# Antibody Fv variants against holo-[acyl-carrier-protein] synthase

The target is holo-[acyl-carrier-protein] synthase from Lactobacillales.

Target sequence: MVFGTGVDNVELSRIQKALTRSERFVEQVLTAVELEKYNSFQSTARKTEFLAGRWAAKEAFSKAYGTGFGKALGMHDLEIKNDELGKPFFTKHPFDGQVHLSISHSNLEAVAFVVLEKN

Starting Fv, numbered sequentially along each chain: VH: QVELVQSGAEVKKPGESLKISCKGSGYTFTDRNIGWVRQAPGKGLEWMGIIYPNHDLTRYSPSFQGQVTISADKSISTAYLQWSSLKASDTAMYYCATVPRDGRGLEYWGQGTLVTVSS VL: DIALTQPASVSGSPGQSITISCTGTSSMVFEFFKVSWYQQHPGKAPKLMIYDDNKRPSGVSNRFSGSKSGNTASLTISGLQAEDEADYYCSSEDYFSGDMVFGGGTKLTVL

The two are predicted to dock like this:
Amino acid sequence: MVFGTGVDNVELSRIQKALTRSERFVEQVLTAVELEKYNSFQSTARKTEFLAGRWAAKEAFSKAYGTGFGKALGMHDLEIKNDELGKPFFTKHPFDGQVHLSISHSNLEAVAFVVLEKN
Amino acid sequence: QVELVQSGAEVKKPGESLKISCKGSGYTFTDRNIGWVRQAPGKGLEWMGIIYPNHDLTRYSPSFQGQVTISADKSISTAYLQWSSLKASDTAMYYCATVPRDGRGLEYWGQGTLVTVSS
Amino acid sequence: DIALTQPASVSGSPGQSITISCTGTSSMVFEFFKVSWYQQHPGKAPKLMIYDDNKRPSGVSNRFSGSKSGNTASLTISGLQAEDEADYYCSSEDYFSGDMVFGGGTKLTVL
């Protein structure tokens, strides 16, 4: 049974602006594991793309979950990795059920879609 | 026609307990969250906290953590705000308001409950 | 932590446009924080006028519009009417704490 769905898109330019305005933004969004991957990228373009994808995915989850971000759901309560085929999935989340994730990028934005499914 | 109807005005002395109510109608109670907002006489709006009925979760702003109890009874579509020991500084208007599952605005507001605590 | 600053008062004449500002602290990433605006007449509950920076709920006049640029959100009221005289509050949710934060409020006087 579907508990909730969420979709979010974010412009890469908004992520770039956030990076220039706050040195803490990356750490506020990404877990330590995700930050390690973020820092492994050589180019600012790749870093921006990665961060935008994770932001969109976490926003989509918050919409599907129904609480938004805050004390009920924090950015660091969510962690995303890629499997061996490059497919993104949540490795850390508070939902008691299955979580389905898809992330897509263009030159201008990242889009994420989340489905929360209860047994 | 979502509607929130709050309990009537209260006049109390310091040290007394109080529980005020906010009854929702015109929607399925667990489809929306309920936030509480304080307004001291002649002052602005202050966020107190929120209850997530679908998750059985309650969260408080730091200024109100440990100062009040927010609760709900889903069987009668009612949220509550409660003090174990009132202070004169608790004199204020108290509003409940709906928060959509994936929205950010305080969409529908109760009429308010005036609480007067006089020493 | 997020803090929102509004002017204490603004005024305008009937038929004019006025703008009420809401400025976040300079250390915030305000571009991601969604802003709502509330109107409160004396003795009444607040009413949601704008959400998600620039969206109007059903039943709110198109004379009310919202915008946001950098650290500043703005509520613009065109075709000012006597009934617009009220207190106006901006709010935003801190994405990291989840707390709703209100500005101090702005008293609009229609001359």

All structures and binding effects here are computed, and none has been tested experimentally.

## Design 1: VL M28D

VL M28, in CDR-L1, only grazes target R21. Once M28D is in the sequence, affinity is predicted to be higher than at the start, and this design becomes the reference, the basis for further substitutions. The aspartate rests against target S22, and VL Y95 gains contact with target F69. Either contact may contribute.

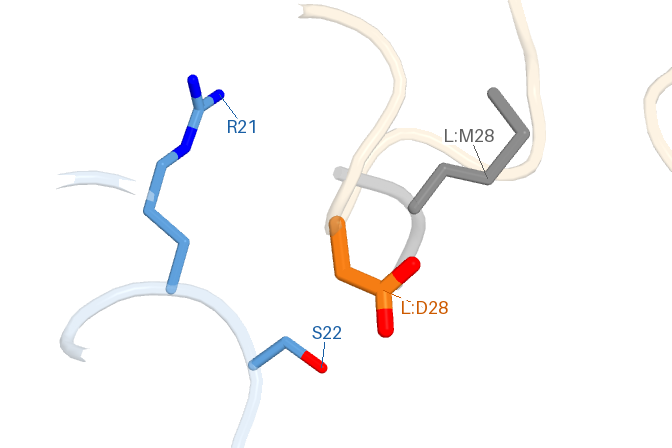
VL M28D beside target R21 and S22, with the old side chain gray, the new one orange and target residues blue. Only one of the repeated predictions is pictured each time, with dashes for its possible hydrogen bonds; the text follows the consensus of the predictions, so the two can differ.

## Design 2: VL F32L

VL F32, in CDR-L1, sits against target helix residues R14, I15, A18, F25 and W55. Predicted affinity after F32L stands above that of the reference, so the substitution is kept. Leucine retains these partners, while VL V29 gains target A18, VH R101 gains target F3, and VL E31 shifts its packing from target K17 to R14. A smaller hydrophobic side chain may let its neighbors settle closer.

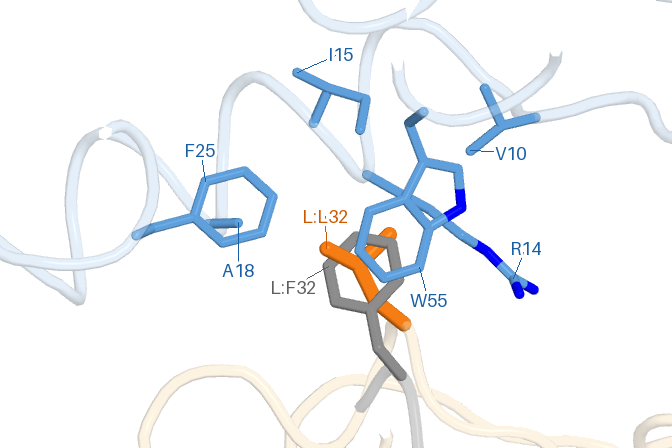
VL F32L among target V10, R14, I15, A18, F25 and W55.

## Design 3: VL E31P

VL E31, in CDR-L1, lies against target R14 and forms salt bridges with target K17 and R21. The sequence containing E31P is predicted to bind far more loosely and is set aside. A backbone hydrogen bond to target R14 appears, but both bridges vanish and VH contacts rearrange. Proline probably adds loop strain to the cost of the missing charge.

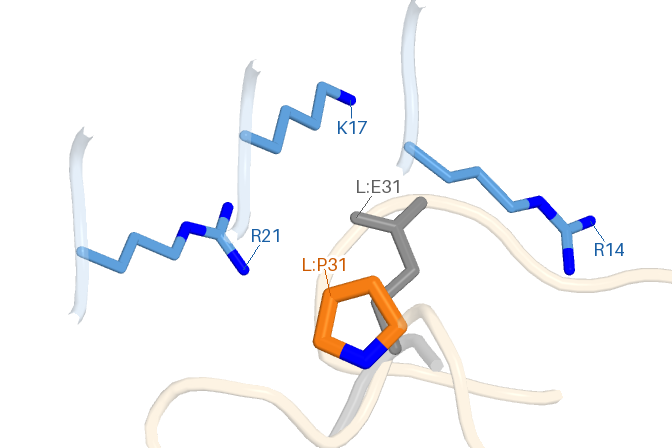
VL E31P with target R14, K17 and R21.

## Design 4: VL E31N

The same salt-bridging glutamate now becomes asparagine. With E31N in place, affinity is expected to be lower, so E31 stays. Asparagine also makes the backbone bond to target R14 and loses both bridges. Its milder penalty relative to proline suggests that both charge and backbone freedom matter beside this basic patch.

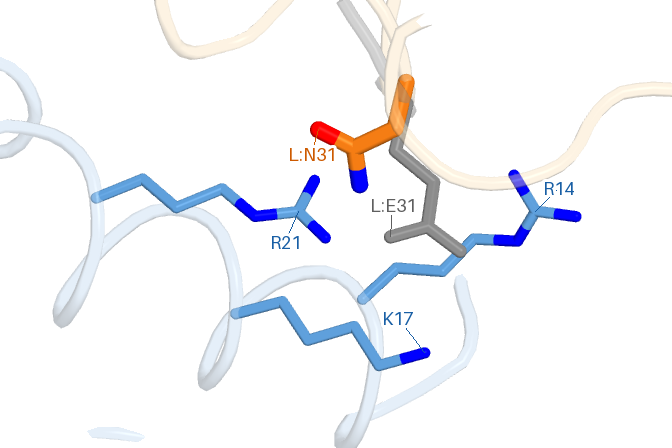
VL E31N with target R14, K17 and R21.

## Design 5: VL F96D

VL F96, in CDR-L3, nestles among target F25, Q28, V29, W55 and M75. Modeled affinity after F96D stands far below that of the reference, which is retained. Aspartate keeps only a faint contact with target Q28. A short, charged side chain likely cannot fill this largely hydrophobic site or compensate for shedding its water.

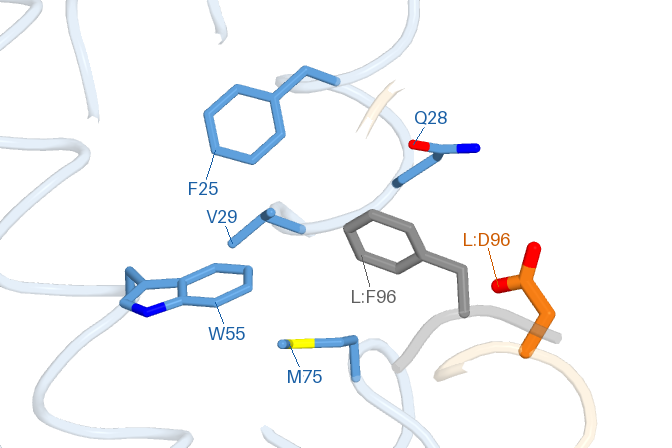
VL F96D among target F25, Q28, V29, W55 and M75.

## Design 6: VH N33F

VH N33, in CDR-H1, hydrogen-bonds to the backbone of target G66. The sequence containing N33F is predicted to bind much more loosely and is dropped. The ring meets target G66 and T67 but cannot make that bond, and VH H55 and R59 lose their own bonds to the target backbone. Added bulk seems to disturb a polar network.

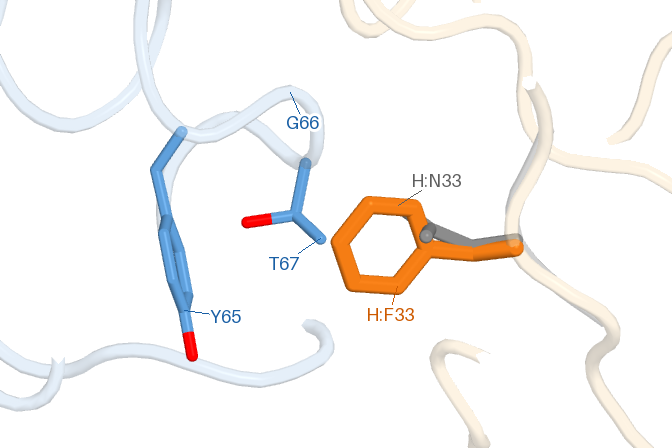
VH N33F near target Y65, G66 and T67, with the old binder laid onto the new pose.

## Design 7: VL F33E

VL F33, in CDR-L1, only brushes target W55. Once F33E is present, predicted affinity is far lower, and the reference holds. The variant cannot be placed reliably on the target. So light a contact does not explain the loss; the ring may instead support the binder's own loops.

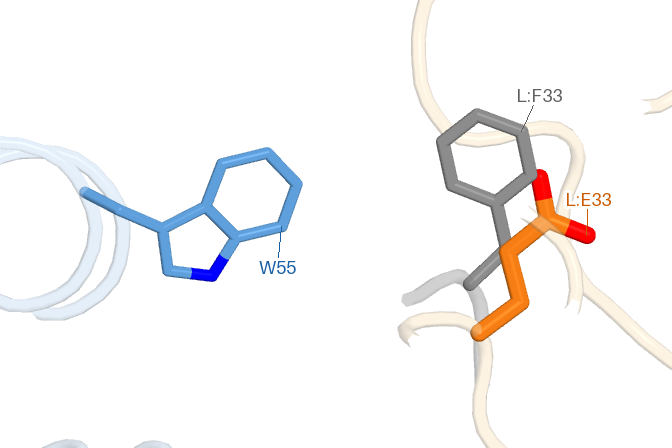
VL F33E near target W55.

## Design 8: VL S97N

VL S97, in CDR-L3, makes marginal contact with target K71. Computed affinity after S97N stands about level with that of the reference, and serine stays. Asparagine touches target K71 just as lightly, suggesting that neither small polar side chain contributes much.

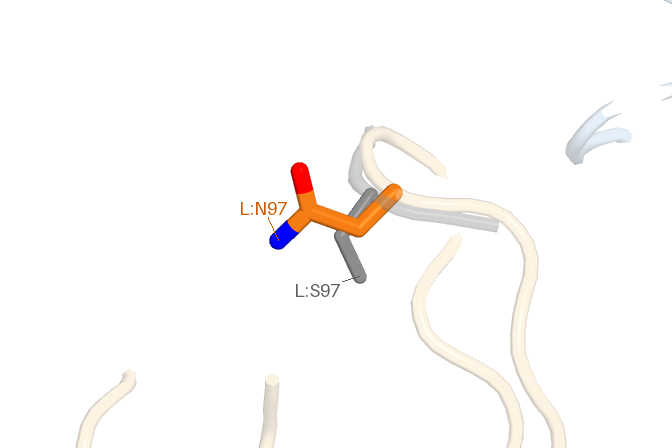
VL S97N, with no target residue close enough to be drawn.

## Design 9: VL L32G

VL L32 fills the site formed by target R14, I15, A18, F25 and W55. The sequence containing L32G is expected to bind far more loosely, so leucine remains. No dependable binding arrangement emerges. Glycine presumably leaves empty a space that leucine and phenylalanine both occupy, and may also loosen CDR-L1.

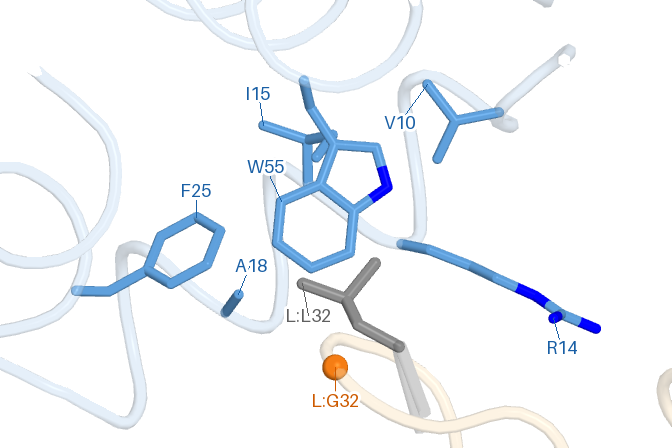
VL L32G laid onto the earlier design's pose, with target V10, R14, I15, A18, F25 and W55.

## Design 10: VH N33H, VH D102W and VL D53W

VH N33 bonds to the target G66 backbone, VH D102 in CDR-H3 grazes target K63, and VL D53 in CDR-L2 forms a salt bridge with target R14. Once all three substitutions are in, affinity is predicted to be far lower, and none is kept. The binder shifts, VH H33 has no lasting contact, and both tryptophans merely skim the target. Lost polar pairings are a plausible cause, but no single substitution can be blamed.

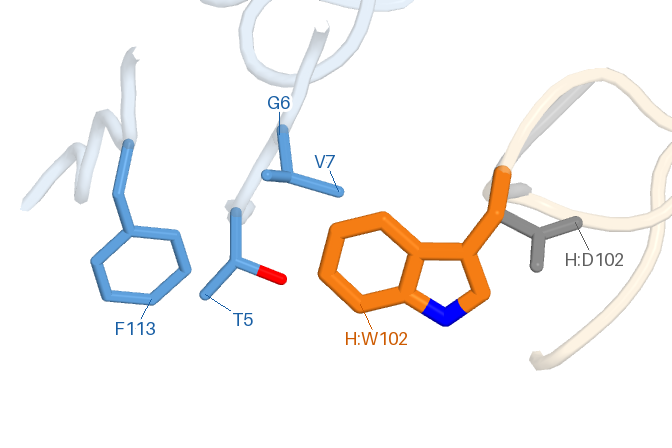
VH D102W near target T5, G6, V7 and F113, with the old binder laid onto the new pose.

## Design 11: VL V29W

VL V29, in CDR-L1, rests on target A18 and F25. Predicted affinity after V29W stands far below that of the reference, so valine stays. Tryptophan additionally reaches target S22 and Q28, but VH Y52 loses target A72, VH R59 loses its bond to target K71, and VL Y95 loses target M75. Despite new hydrogen bonds elsewhere, the large ring probably disturbs the overall fit.

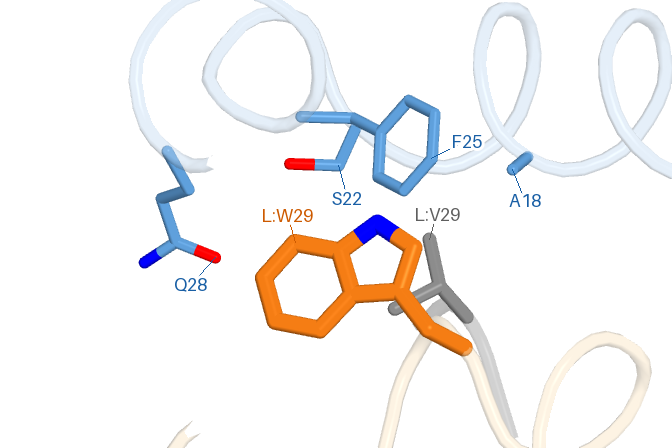
VL V29W with target A18, S22, F25 and Q28.

## Design 12: VL E93V

VL E93, in CDR-L3, lightly touches target loop residues F69 and G70. The sequence containing E93V is predicted to bind more tightly and becomes the reference. Valine's contacts are equally light, while VL S97 gains a backbone hydrogen bond to target K71. Removing a charge near an aromatic ring may make this surface easier to bury.

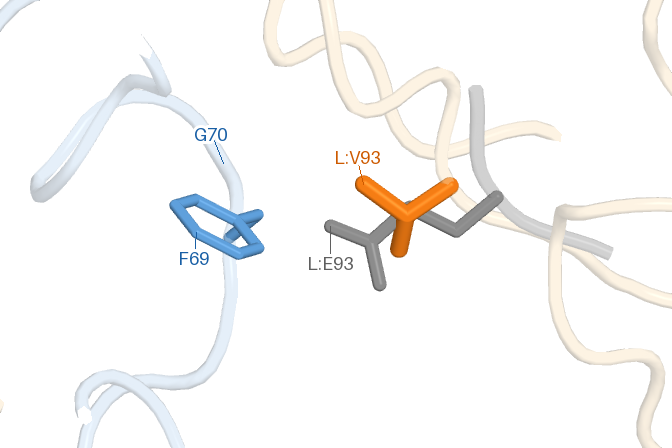
VL E93V beside target F69 and G70.

## Design 13: VH N54I, VL D99E and VL M100F

VH N54, in CDR-H2, contacts target F3. In CDR-L3, VL D99 forms a salt bridge with target K71, and VL M100 has no consistent target partner. With the three substitutions in place, modeled affinity is higher, and all are carried forward. Each position's contacts are unchanged. VL E31 trades its target K17 bridge for a backbone bond to target R14, and VL S97 loses its backbone bond. Isoleucine may suit target F3 better, but the individual effects cannot be separated.

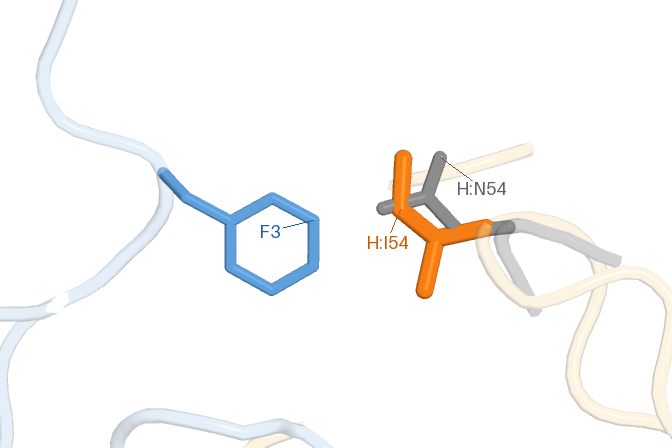
VH N54I beside target F3.

## Design 14: VH R101W

VH R101, in CDR-H3, hydrogen-bonds to the backbone of target F3 and A64 and touches target G66. Expected affinity after R101W stands roughly level with that of the reference, which keeps arginine. Tryptophan lies across target F3, A64, Y65 and G66, so broader packing may offset the lost hydrogen bonds.

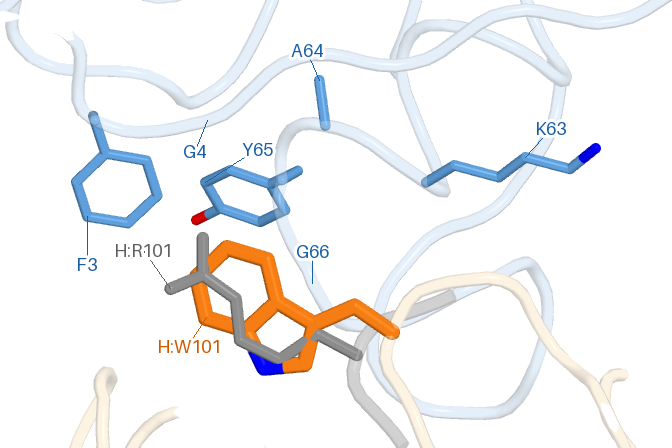
VH R101W with target F3, G4, K63, A64, Y65 and G66.

## Design 15: VL D28L

In the current reference, VL D28 leans on target R21. The sequence containing D28L is predicted to bind about as tightly, and aspartate stays. Leucine contacts target R21 and S22, while VL E31 loses its backbone bond to target R14. The tie suggests that the earlier gain at this position did not depend on negative charge.

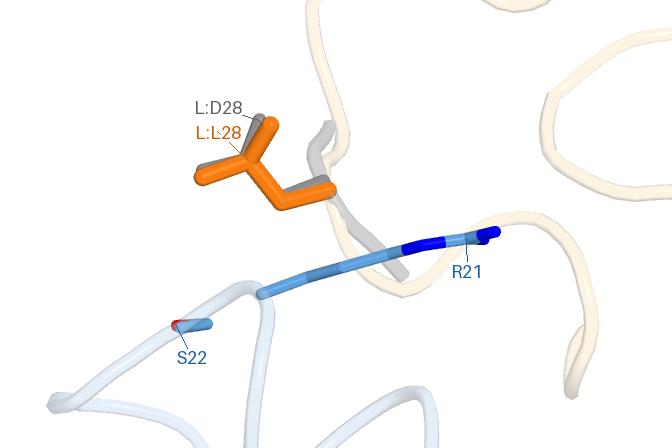
VL D28L beside target R21 and S22.

## Design 16: VL L32I, F96H and E99R

VL L32 and F96 both press on the patch around target F25 and W55, and VL E99 pairs with target K71. Once these substitutions are made, affinity is predicted to be far lower, and the reference holds. Isoleucine preserves leucine's contacts, but histidine only grazes target Q28 and arginine finds no stable partner. Lost packing at VL 96, as with F96D, and the broken salt bridge are likely causes, though neither is isolated here.

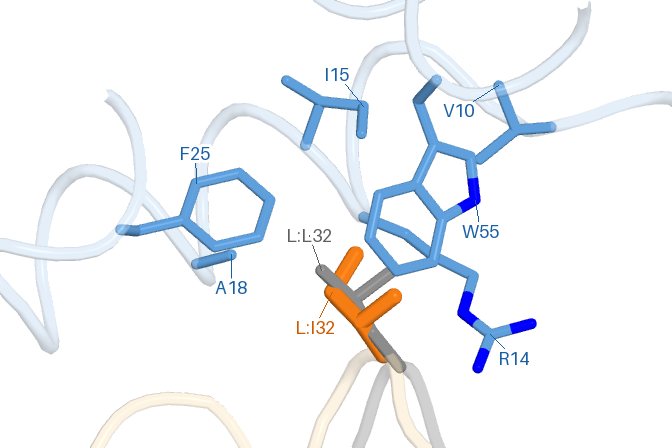
VL L32I among target V10, R14, I15, A18, F25 and W55.

## Design 17: VL G98H

VL G98, in CDR-L3, shares a backbone-to-backbone hydrogen bond with target K71. Computed affinity after G98H stands below that of the reference, so glycine stays. Histidine touches target K71 and bonds to its backbone, and VH gains contacts with target F69. However, hydrogen bonds from VH R59 to target K71 and from VL Y95 to target E59 disappear. Making room for a side chain may cost more than it returns.

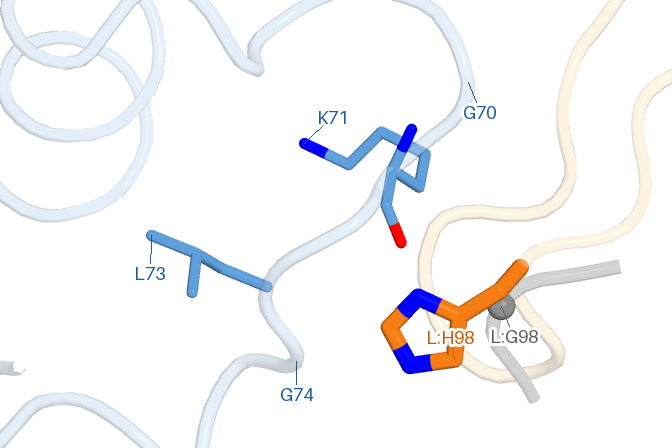
VL G98H near target G70, K71, L73 and G74.

## The resulting Fv and what the target favors

Design 13 is the best overall, with predicted binding far better than at the start. It carries VH N54I and VL M28D, F32L, E93V, D99E and M100F, and its interface is modeled with confidence.

Final sequence: VH: QVELVQSGAEVKKPGESLKISCKGSGYTFTDRNIGWVRQAPGKGLEWMGIIYPIHDLTRYSPSFQGQVTISADKSISTAYLQWSSLKASDTAMYYCATVPRDGRGLEYWGQGTLVTVSS VL: DIALTQPASVSGSPGQSITISCTGTSSDVFELFKVSWYQQHPGKAPKLMIYDDNKRPSGVSNRFSGSKSGNTASLTISGLQAEDEADYYCSSVDYFSGEFVFGGGTKLTVL

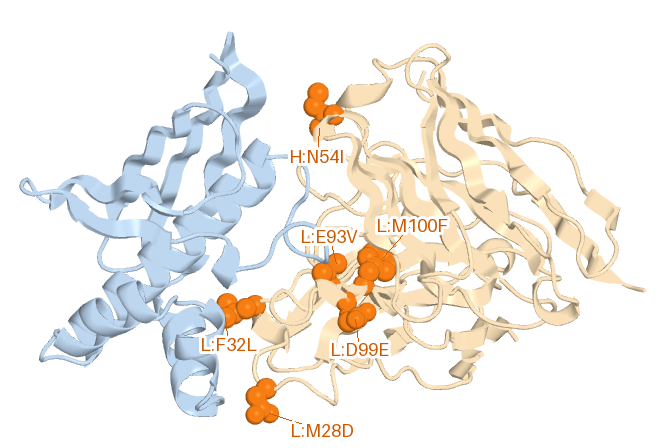
The final complex, with the target pale blue, the binder pale orange and side chains that differ from the start as orange spheres.

The predictions favor hydrophobic side chains of fitting size around target F25 and W55: leucine at VL 32, phenylalanine at VL 96 and compact valine at VL 29. They also prefer phenylalanine at VL 33 and valine at VL 93 over glutamate.

Around that core, they favor glutamate at VL 31 facing target R21, and the best design keeps another acid at VL 99 facing target K71. The target loop from G66 to A72 appears to want hydrogen bonds to its backbone from small residues, VH N33 and VL G98. VL 28, VL 97 and VH 101 each tolerate an alternative.

The predictions argue against putting charge into the hydrophobic patch, emptying VL 32, placing proline at VL 31, or adding bulk at VH 33, VL 29 or VL 98, where new contacts come at the expense of existing ones.